Mutating an antibody Fv against nucleoid-associated protein DD979_10360

The target is the bacterial nucleoid-associated protein DD979_10360: MKGGLGNMMKQAQKMQQEMQKVQEDIARMEVTGESGGGLVKVVMNGQHELRRVEIDDSLMGDDKDMLEDLVAAAVNDAAHRVDKESKERMAGVTAGLNLPGGLKMPF

The starting Fv, numbered sequentially along each chain, is: VH: EVQLVQSGAEVKKPGESLKISCKGSGYDFTDFDIGWVRQMPGKGLEWMGIIVPYSSIIRYSPSFQGQVTISADKSITTAYLQWSSLKASDTAMYYCARISRRADDSDQYWGQGTLVTVSS VL: DIVMTQTPLSSPVTLGQPASISCRSSQSLQNSLGNTFLSWLQQRPGQPPRLLIYKASNRFSGVPDRFSGSGAGTDFTLKISRVEAEDVGVYYCMQFFPFLATFGGGTKVEIK

Predicted structure:
Amino acid sequence: MKGGLGNMMKQAQKMQQEMQKVQEDIARMEVTGESGGGLVKVVMNGQHELRRVEIDDSLMGDDKDMLEDLVAAAVNDAAHRVDKESKERMAGVTAGLNLPGGLKMPF
Amino acid sequence: EVQLVQSGAEVKKPGESLKISCKGSGYDFTDFDIGWVRQMPGKGLEWMGIIVPYSSIIRYSPSFQGQVTISADKSITTAYLQWSSLKASDTAMYYCARISRRADDSDQYWGQGTLVTVSS
Amino acid sequence: DIVMTQTPLSSPVTLGQPASISCRSSQSLQNSLGNTFLSWLQQRPGQPPRLLIYKASNRFSGVPDRFSGSGAGTDFTLKISRVEAEDVGVYYCMQFFPFLATFGGGTKVEIK
Repeated sequence: MKGGLGNMMKQAQKMQQEMQKVQEDIARMEVTGESGGGLVKVVMNGQHELRRVEIDDSLMGDDKDMLEDLVAAAVNDAAHRVDKESKERMAGVTAGLNLPGGLKMPF
Repeated sequence: EVQLVQSGAEVKKPGESLKISCKGSGYDFTDFDIGWVRQMPGKGLEWMGIIVPYSSIIRYSPSFQGQVTISADKSITTAYLQWSSLKASDTAMYYCARISRRADDSDQYWGQGTLVTVSS
Repeated sequence: DIVMTQTPLSSPVTLGQPASISCRSSQSLQNSLGNTFLSWLQQRPGQPPRLLIYKASNRFSGVPDRFSGSGAGTDFTLKISRVEAEDVGVYYCMQFFPFLATFGGGTKVEIK
């Protein structure tokens, strides 16, 4: 009784420490989002802060709606990539842990 | 799976109106654009215009500006191509295409086409 | 207004032999950020077009490696290293600037 439950608690604590470390790494990572096949590029970190926006000169013409739409699309692409990368990194932490008796972590 | 399913073939007379549809499924409709392409019998492909369902931006090729209306209904994931008054020269196959606006790994998909025949 | 010029108009090919299709644009398709917006489409008889190559040289998912794209600036080439029966159809180059595309006139590949 104590041995099985105690092992599960130690594994849960190890997982929590690993998750905190991964979350810190995620916060510092950077991704590039794009729109219009690269006419707009943005760099976003794991905290969803924009670090850089690059806009192709061809978008600096008369079509303001197109520029605004492509900027929004690039930012959304970057946000989607941050979310995807974050989930993949967190999934790696949970896949590395096994619970006694086939029990699953609550998180 | 990504699918673009177009409405069925149409036989019309000059002067009649027509609205054909392109229903997208298997993806988030507002994450991609829908372009329309004409192919006249025995001819190549011609770009007609595009709609951005997310922001409702619509842009036409110069030769189609004022000739057709492009629209979409996000609630049923459907784009439309519409004529107020058909001409015999509108006889063609019409395709819709899904255009990626995000990354360089483009996922361009095409509908099966809608044949429009306009004759007296 | 970008004009896309394809040659040849028709390419009859013996099975297993290579085919080469050229596309020339009236102005550079490379933007100031270094990307090239040139795609190749295949239209088999009675079918809608499908994407083969994007950004001049990248094969779309599921496209056999006998298809390859090359070129930069204004001159682009699609090659089929060994033509198979299912490769019969019309091939189009396509440039896409956001919201506006232009197609080449098409090249018919057929078995002789």

Every structure and binding outcome here is a computer prediction, and none has been measured.

VL P98, in CDR-L3, rests against target L39 and L70. Is VL P98->F positive, negative or neutral for affinity? Positive, by prediction, and this mutant becomes the current lead. The phenylalanine keeps target L39 and trades L70 for S58, L59 and M66. The whole pose shifts too: VH D28 pairs with target K84 and VH T30 meets target H80, while VH R101 gives up its links to target G36 and D69. The gain could come from the ring, the removal of a rigid proline or the new pose.

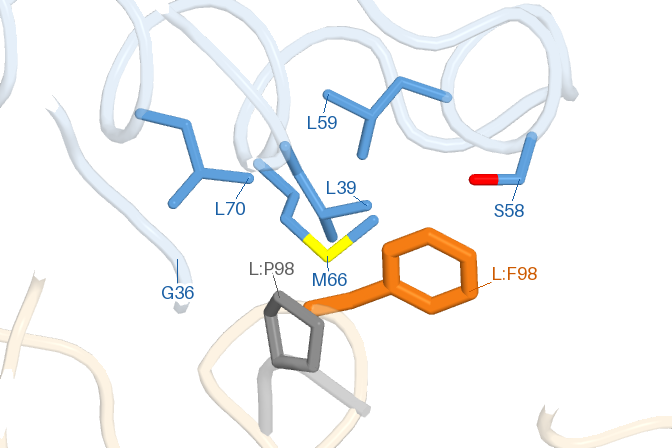
VL P98->F near target L39, S58, L59, M66 and L70, with the old side chain gray, the new one orange and target residues blue. In every panel, a dashed line is a polar contact in that particular model; a bond that most other predictions lack is treated as absent in the text.

VH R101, in CDR-H3, now makes backbone hydrogen bonds with target G37 and G38 and a salt bridge with target D77. How would the binder fare with VH R101->S? Likely on par with the current lead, which stays. Serine keeps the backbone bonds and adds a hydrogen bond to the backbone of target E34, which may offset the lost salt bridge in this particular design.

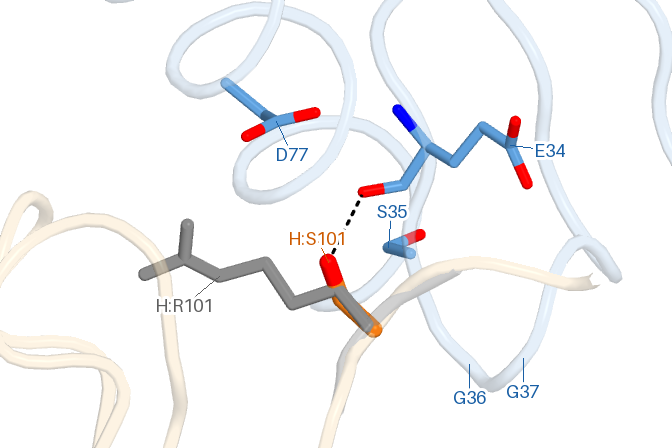
VH R101->S beside target E34, G37 and D77.

VL L33, in CDR-L1, only grazes target D56. Does VL L33->D make the binder stick better? Yes, predicted binding improves, and the mutation joins the current lead. The aspartate forms a salt bridge with target K41, though it also sits near the like charge of target D56. The new pairing may help, but these contacts do not establish that charge is the reason.

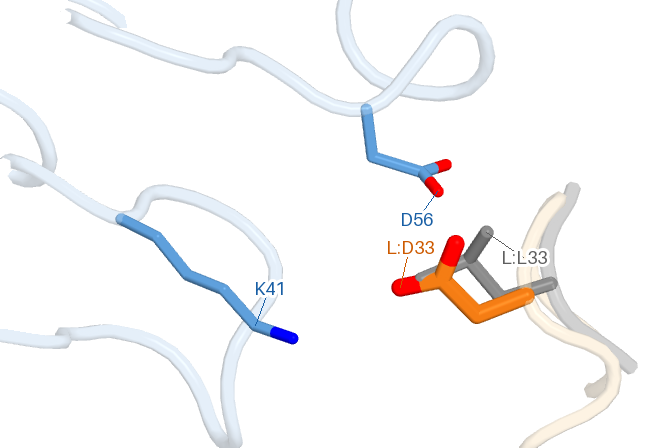
VL L33->D with target K41 and D56.

VH R59, in CDR-H2, forms salt bridges with target D63 and D69 and lies against target M66. Is VH R59->N predicted to strengthen or weaken binding? To weaken it greatly, so arginine stays. The mutant cannot be placed reliably on the target, leaving its contacts unknown. A short, neutral asparagine presumably cannot replace a long, positive side chain held between two acids.

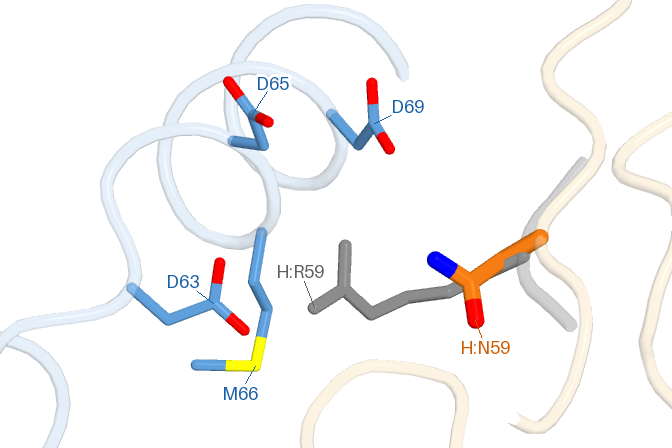
VH R59->N laid onto the earlier design's pose, with target D63, D65, M66 and D69.

VH R101 still holds the backbone of target G37 and G38 and pairs with target D77, close to the positive target R81. What does VH R101->T do to recognition? Modelled recognition suffers, and the mutant is set aside. The backbone bonds survive, but threonine offers nothing in place of the salt bridge, a plausible source of the loss. VL N31 also drops its hydrogen bond to target D56.

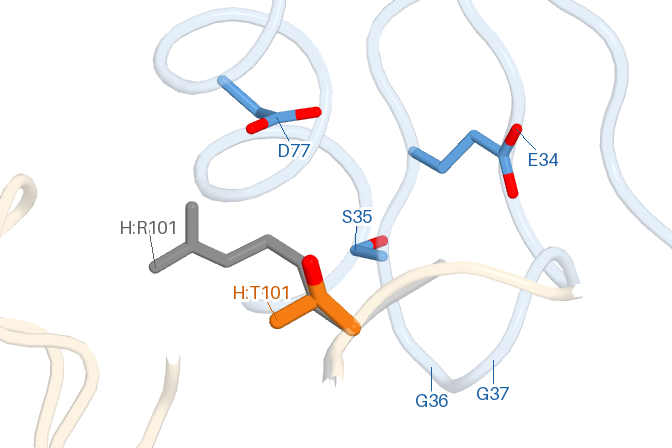
VH R101->T near target E34, G37 and D77.

VL S32, in CDR-L1, hydrogen bonds to target D56 through both backbone and side chain. What is the binding outcome of VL S32->G? Essentially unchanged in the prediction, so the current lead stands. Glycine retains only the backbone bond, and neighbouring VL N31 loses its own bond to target D56. The serine hydroxyl appears to add little.

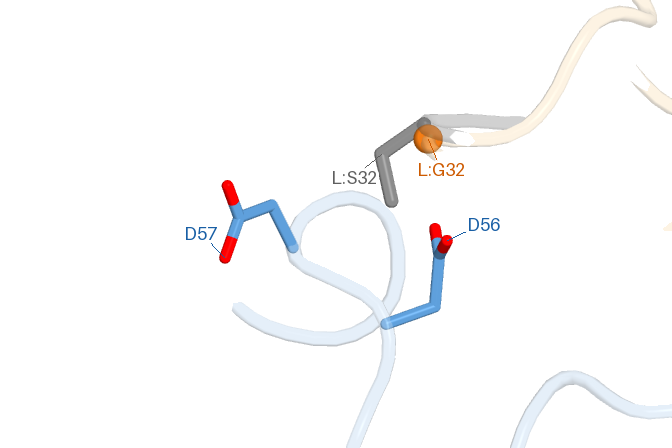
VL S32->G beside target D56 and D57.

VL F37, also in CDR-L1, presses against target G37 and L39. Does VL F37->Y count as a gain, a loss or neither for affinity? A large predicted loss, and phenylalanine is kept. The tyrosine makes no lasting contact with the target, and VL N31 loses its packing with target L39 and its bond to target D56. Since glycine lets a ring come very close to the backbone, there may be no room here for an added polar hydroxyl.

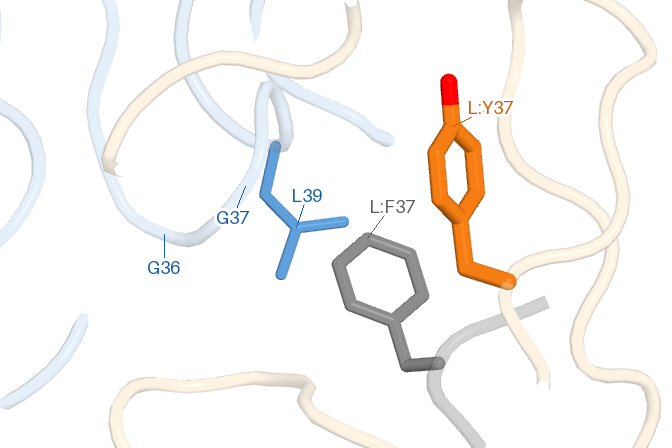
VL F37->Y with target G36, G37 and L39.

Back at VL S32, whose backbone and hydroxyl both bond to target D56, how would VL S32->N compare with the current lead? It is expected to bind about equally, and serine remains. Asparagine preserves the backbone bond and leans on target D56 and D57, while VL N31 again loses its hydrogen bond. Together with the glycine mutant, this suggests that the side chain is fairly free to vary.

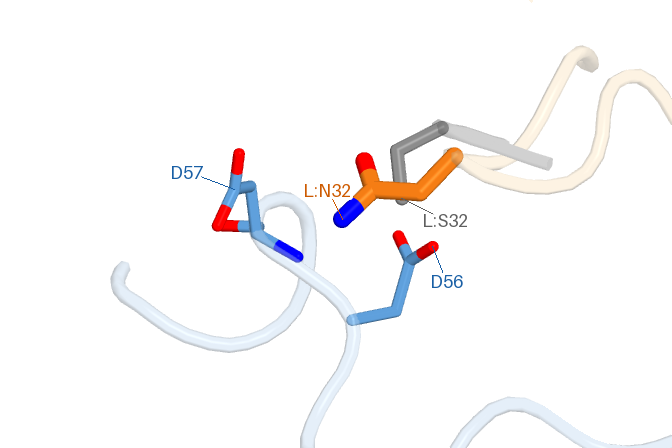
VL S32->N next to target D56 and D57.

VL D33 pairs with target K41 and lies near target D56. Does VL D33->I give a tighter hold? No, computed binding stays roughly where it was, and aspartate is carried on. Isoleucine merely brushes target D56, so the attraction and the repulsion vanish together and may cancel. Elsewhere VL F99 gains target M66 and VL F98 loses target L39. The contacts do not explain why isoleucine matches aspartate when the similar leucine ranks lower.

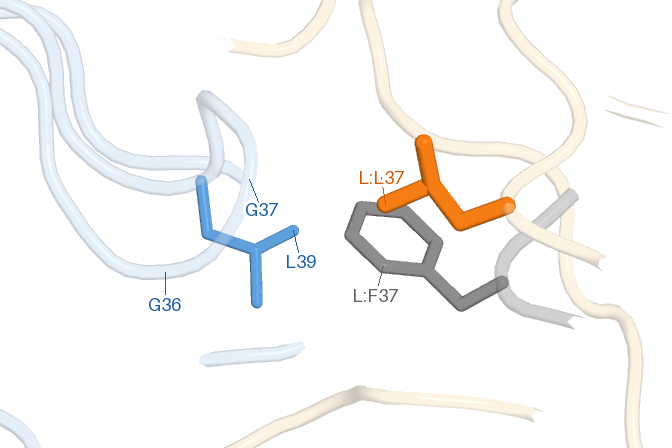
VL D33->I with target K41.

VH R59 spans target D63 and D69 while touching target M66. Should VH R59->M strengthen or weaken binding? It is predicted to weaken it sharply, and the current lead is retained. As with asparagine, no dependable pose emerges. Methionine has much of arginine's reach and could in principle pack against target M66, so the two mutants together point to the charged, hydrogen-bonding tip as the part that matters.

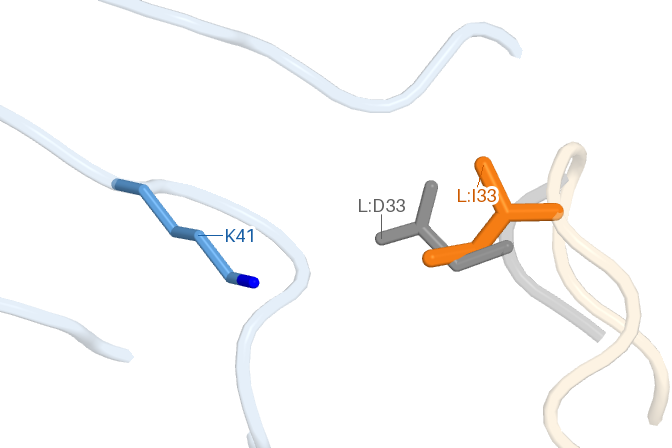

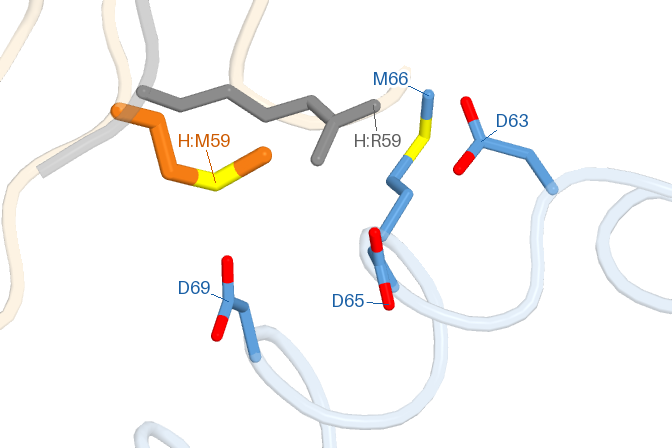

VH R59->M among target D63, D65, M66 and D69.

VL F97, in CDR-L3, sits against target L39 and S58. How does VL F97->K affect recognition? It looks much the same in the model, and the mutation is not adopted. Lysine only skims those two residues, and VL N31 loses contacts with target L39 and D56. The packing of this ring seems dispensable, even though it shares target L39 with the sensitive VL F37.

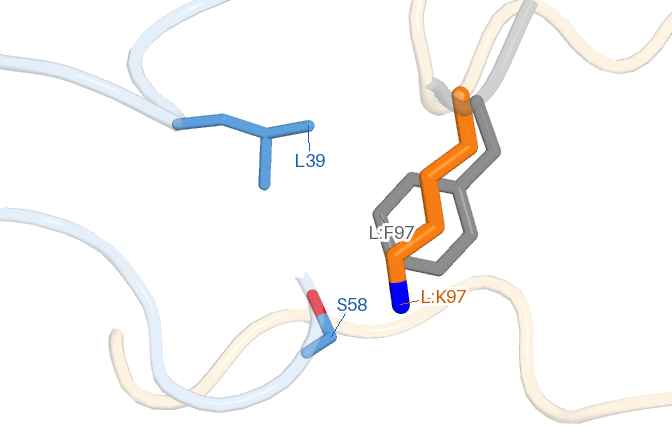
VL F97->K beside target L39 and S58.

VH T30, in CDR-H1, both touches and hydrogen bonds to H80 on a target helix. How does binding turn out with VH T30->L? Improved, as computed, making this mutant the current lead. Leucine lies against target H80 without a hydrogen bond, while VH D28 gains both packing and a bond there. VH D31 loses its bond to that histidine and comes near the like charge of target D77. A larger nonpolar surface may suit the histidine ring, though the rearranged neighbours could contribute as well.

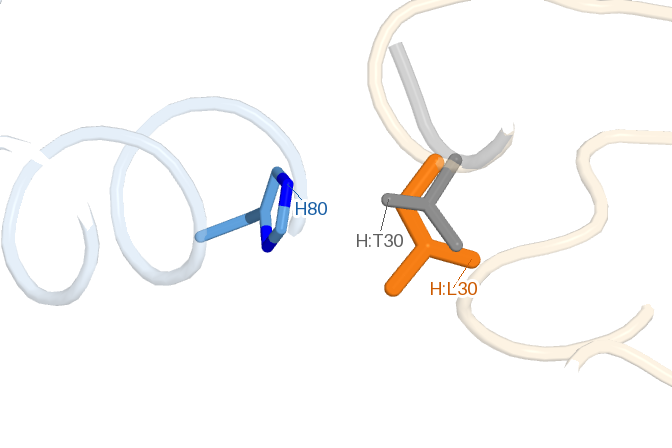
VH T30->L with target H80.

VL T36, in CDR-L1, has no stable contact with the target. Is VL T36->I positive, negative or neutral for affinity? Neutral, by prediction, so threonine stays. Isoleucine does not engage the target either, which is probably why exchanging a polar side chain for a greasy one matters so little.

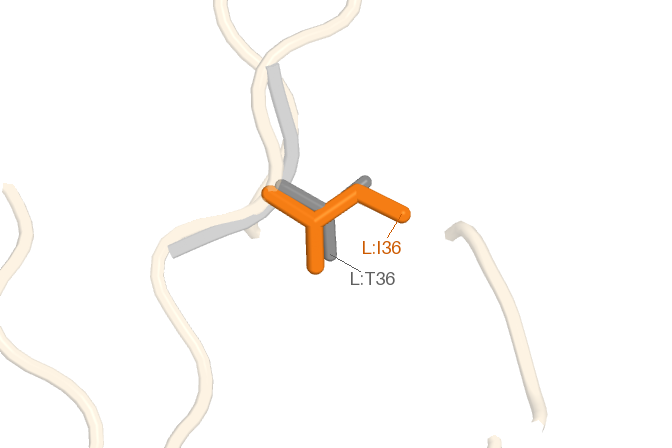
VL T36->I, with no target residue close enough to draw.

VH F32, in CDR-H1, has no regular partner on the target. How would a binder carrying VH F32->Y fare? Its predicted binding is level with the current lead, which is kept. The tyrosine finds no partner either. The same substitution is very costly at VL F37, suggesting that the price of a hydroxyl depends on whether the ring is pressed against the target.

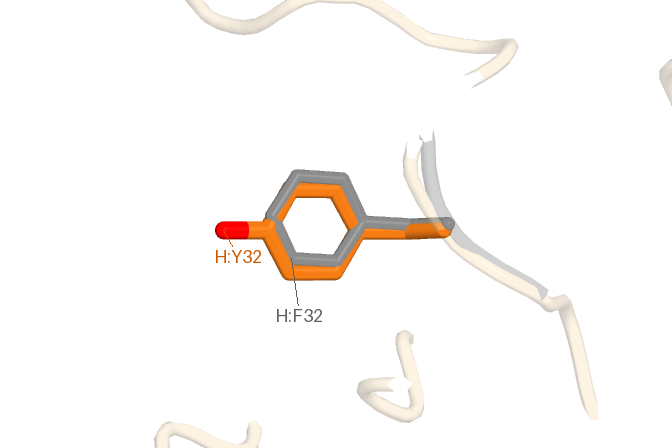
VH F32->Y, with no target residue near enough to appear.

VH R101 continues to bond with the backbone of target G37 and G38, its side chain lying along target D77 in a salt bridge. Does VH R101->A help the binder stick? No, predicted binding gets worse, and arginine stays. Alanine maintains the backbone bonds but loses target D77, the likeliest cause. Packing also shifts further away: VH D28 slips from target H80 and VL F99 from target M66, while VL F97 and VL F98 regain target S58 and L39 respectively.

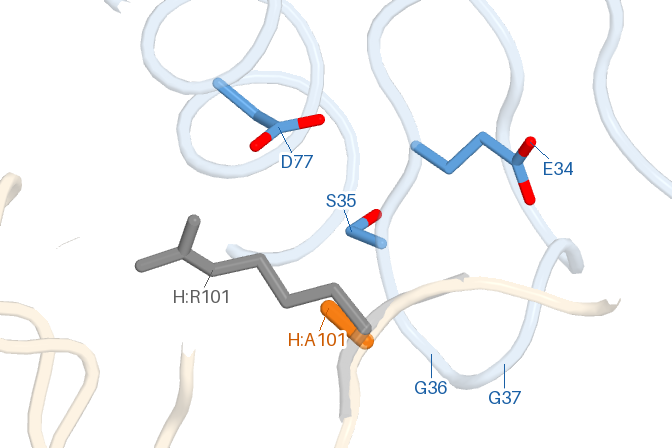
VH R101->A near target E34, G37 and D77.

With VH L30 now in place, and VH R101 holding target G37, G38 and D77, is VH R101->S predicted to strengthen or weaken binding? To weaken it, so the current lead is unchanged. Serine makes the same bonds as before, to the backbone of target E34, G37 and G38. This time, however, packing is lost between VH D28 and target H80, VL N31 and target L39, and VL F99 and target M66. Those knock-on losses may be why a mutation that is neutral in one background carries a cost in another.

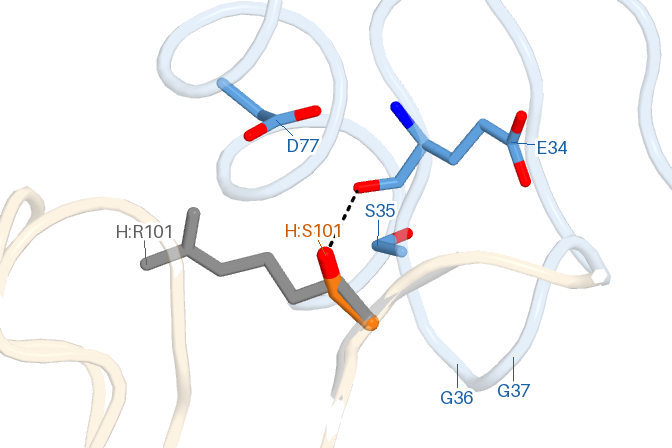
VH R101->S with target E34, S35, G36, G37 and D77.

VL F98 nestles against target S58, L59 and M66. What becomes of binding with VL F98->A? It is about unchanged in the prediction, and phenylalanine is retained. Alanine touches target M66 and L70, while VH S55 picks up packing with target N76 and VL F97 with target S58. Because so small a residue does about as well, the earlier gain here may owe more to removing proline than to adding a ring.

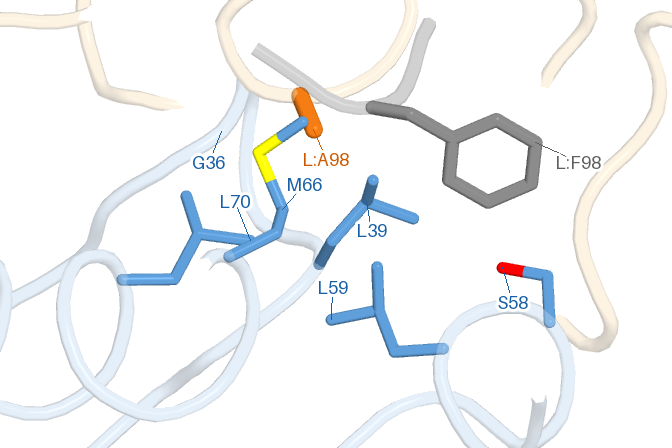
VL F98->A near target L39, S58, L59, M66 and L70.

The best design in the series is VL P98->F + VL L33->D + VH T30->L, with a confidently modelled interface and far better predicted binding than the start: VH: EVQLVQSGAEVKKPGESLKISCKGSGYDFLDFDIGWVRQMPGKGLEWMGIIVPYSSIIRYSPSFQGQVTISADKSITTAYLQWSSLKASDTAMYYCARISRRADDSDQYWGQGTLVTVSS VL: DIVMTQTPLSSPVTLGQPASISCRSSQSLQNSDGNTFLSWLQQRPGQPPRLLIYKASNRFSGVPDRFSGSGAGTDFTLKISRVEAEDVGVYYCMQFFFFLATFGGGTKVEIK

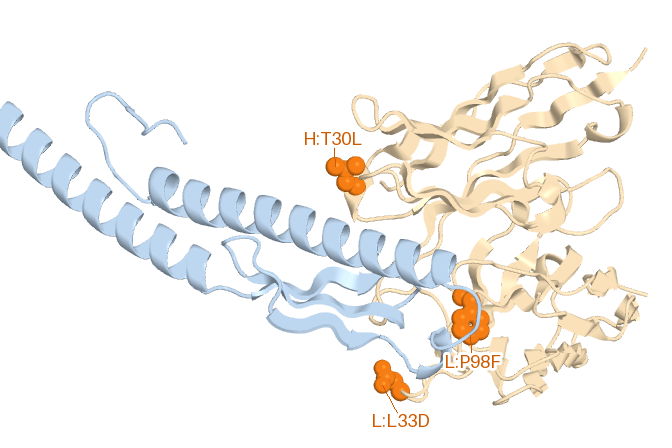
The whole final complex, with the target pale blue, the binder pale orange and the side chains that differ from the start as orange spheres.

What does this target want from a binder? The predictions favor arginines facing its acidic residues, above all VH R59 between target D63 and D69, where both neutral replacements are very costly. They also favor VH R101, whose backbone holds the target's glycine loop while its side chain reaches target D77. VH R102 pairs with target E34 and D77 too, but is untested. The other clear preference is phenylalanine at VL position 37, against target G37 and L39, where both tyrosine and leucine fall short.

Around these anchors, the predictions favor leucine over threonine at VH position 30, beside target H80, and a nonpolar residue other than proline at VL position 98, near target M66. Aspartate and isoleucine serve about equally at VL position 33, and VL S32, VL T36, VL F97 and VH F32 tolerate the replacements tried. For predicted binding, the things to avoid are removing the charge of VH R59, shortening VH R101 and altering the ring of VL F37.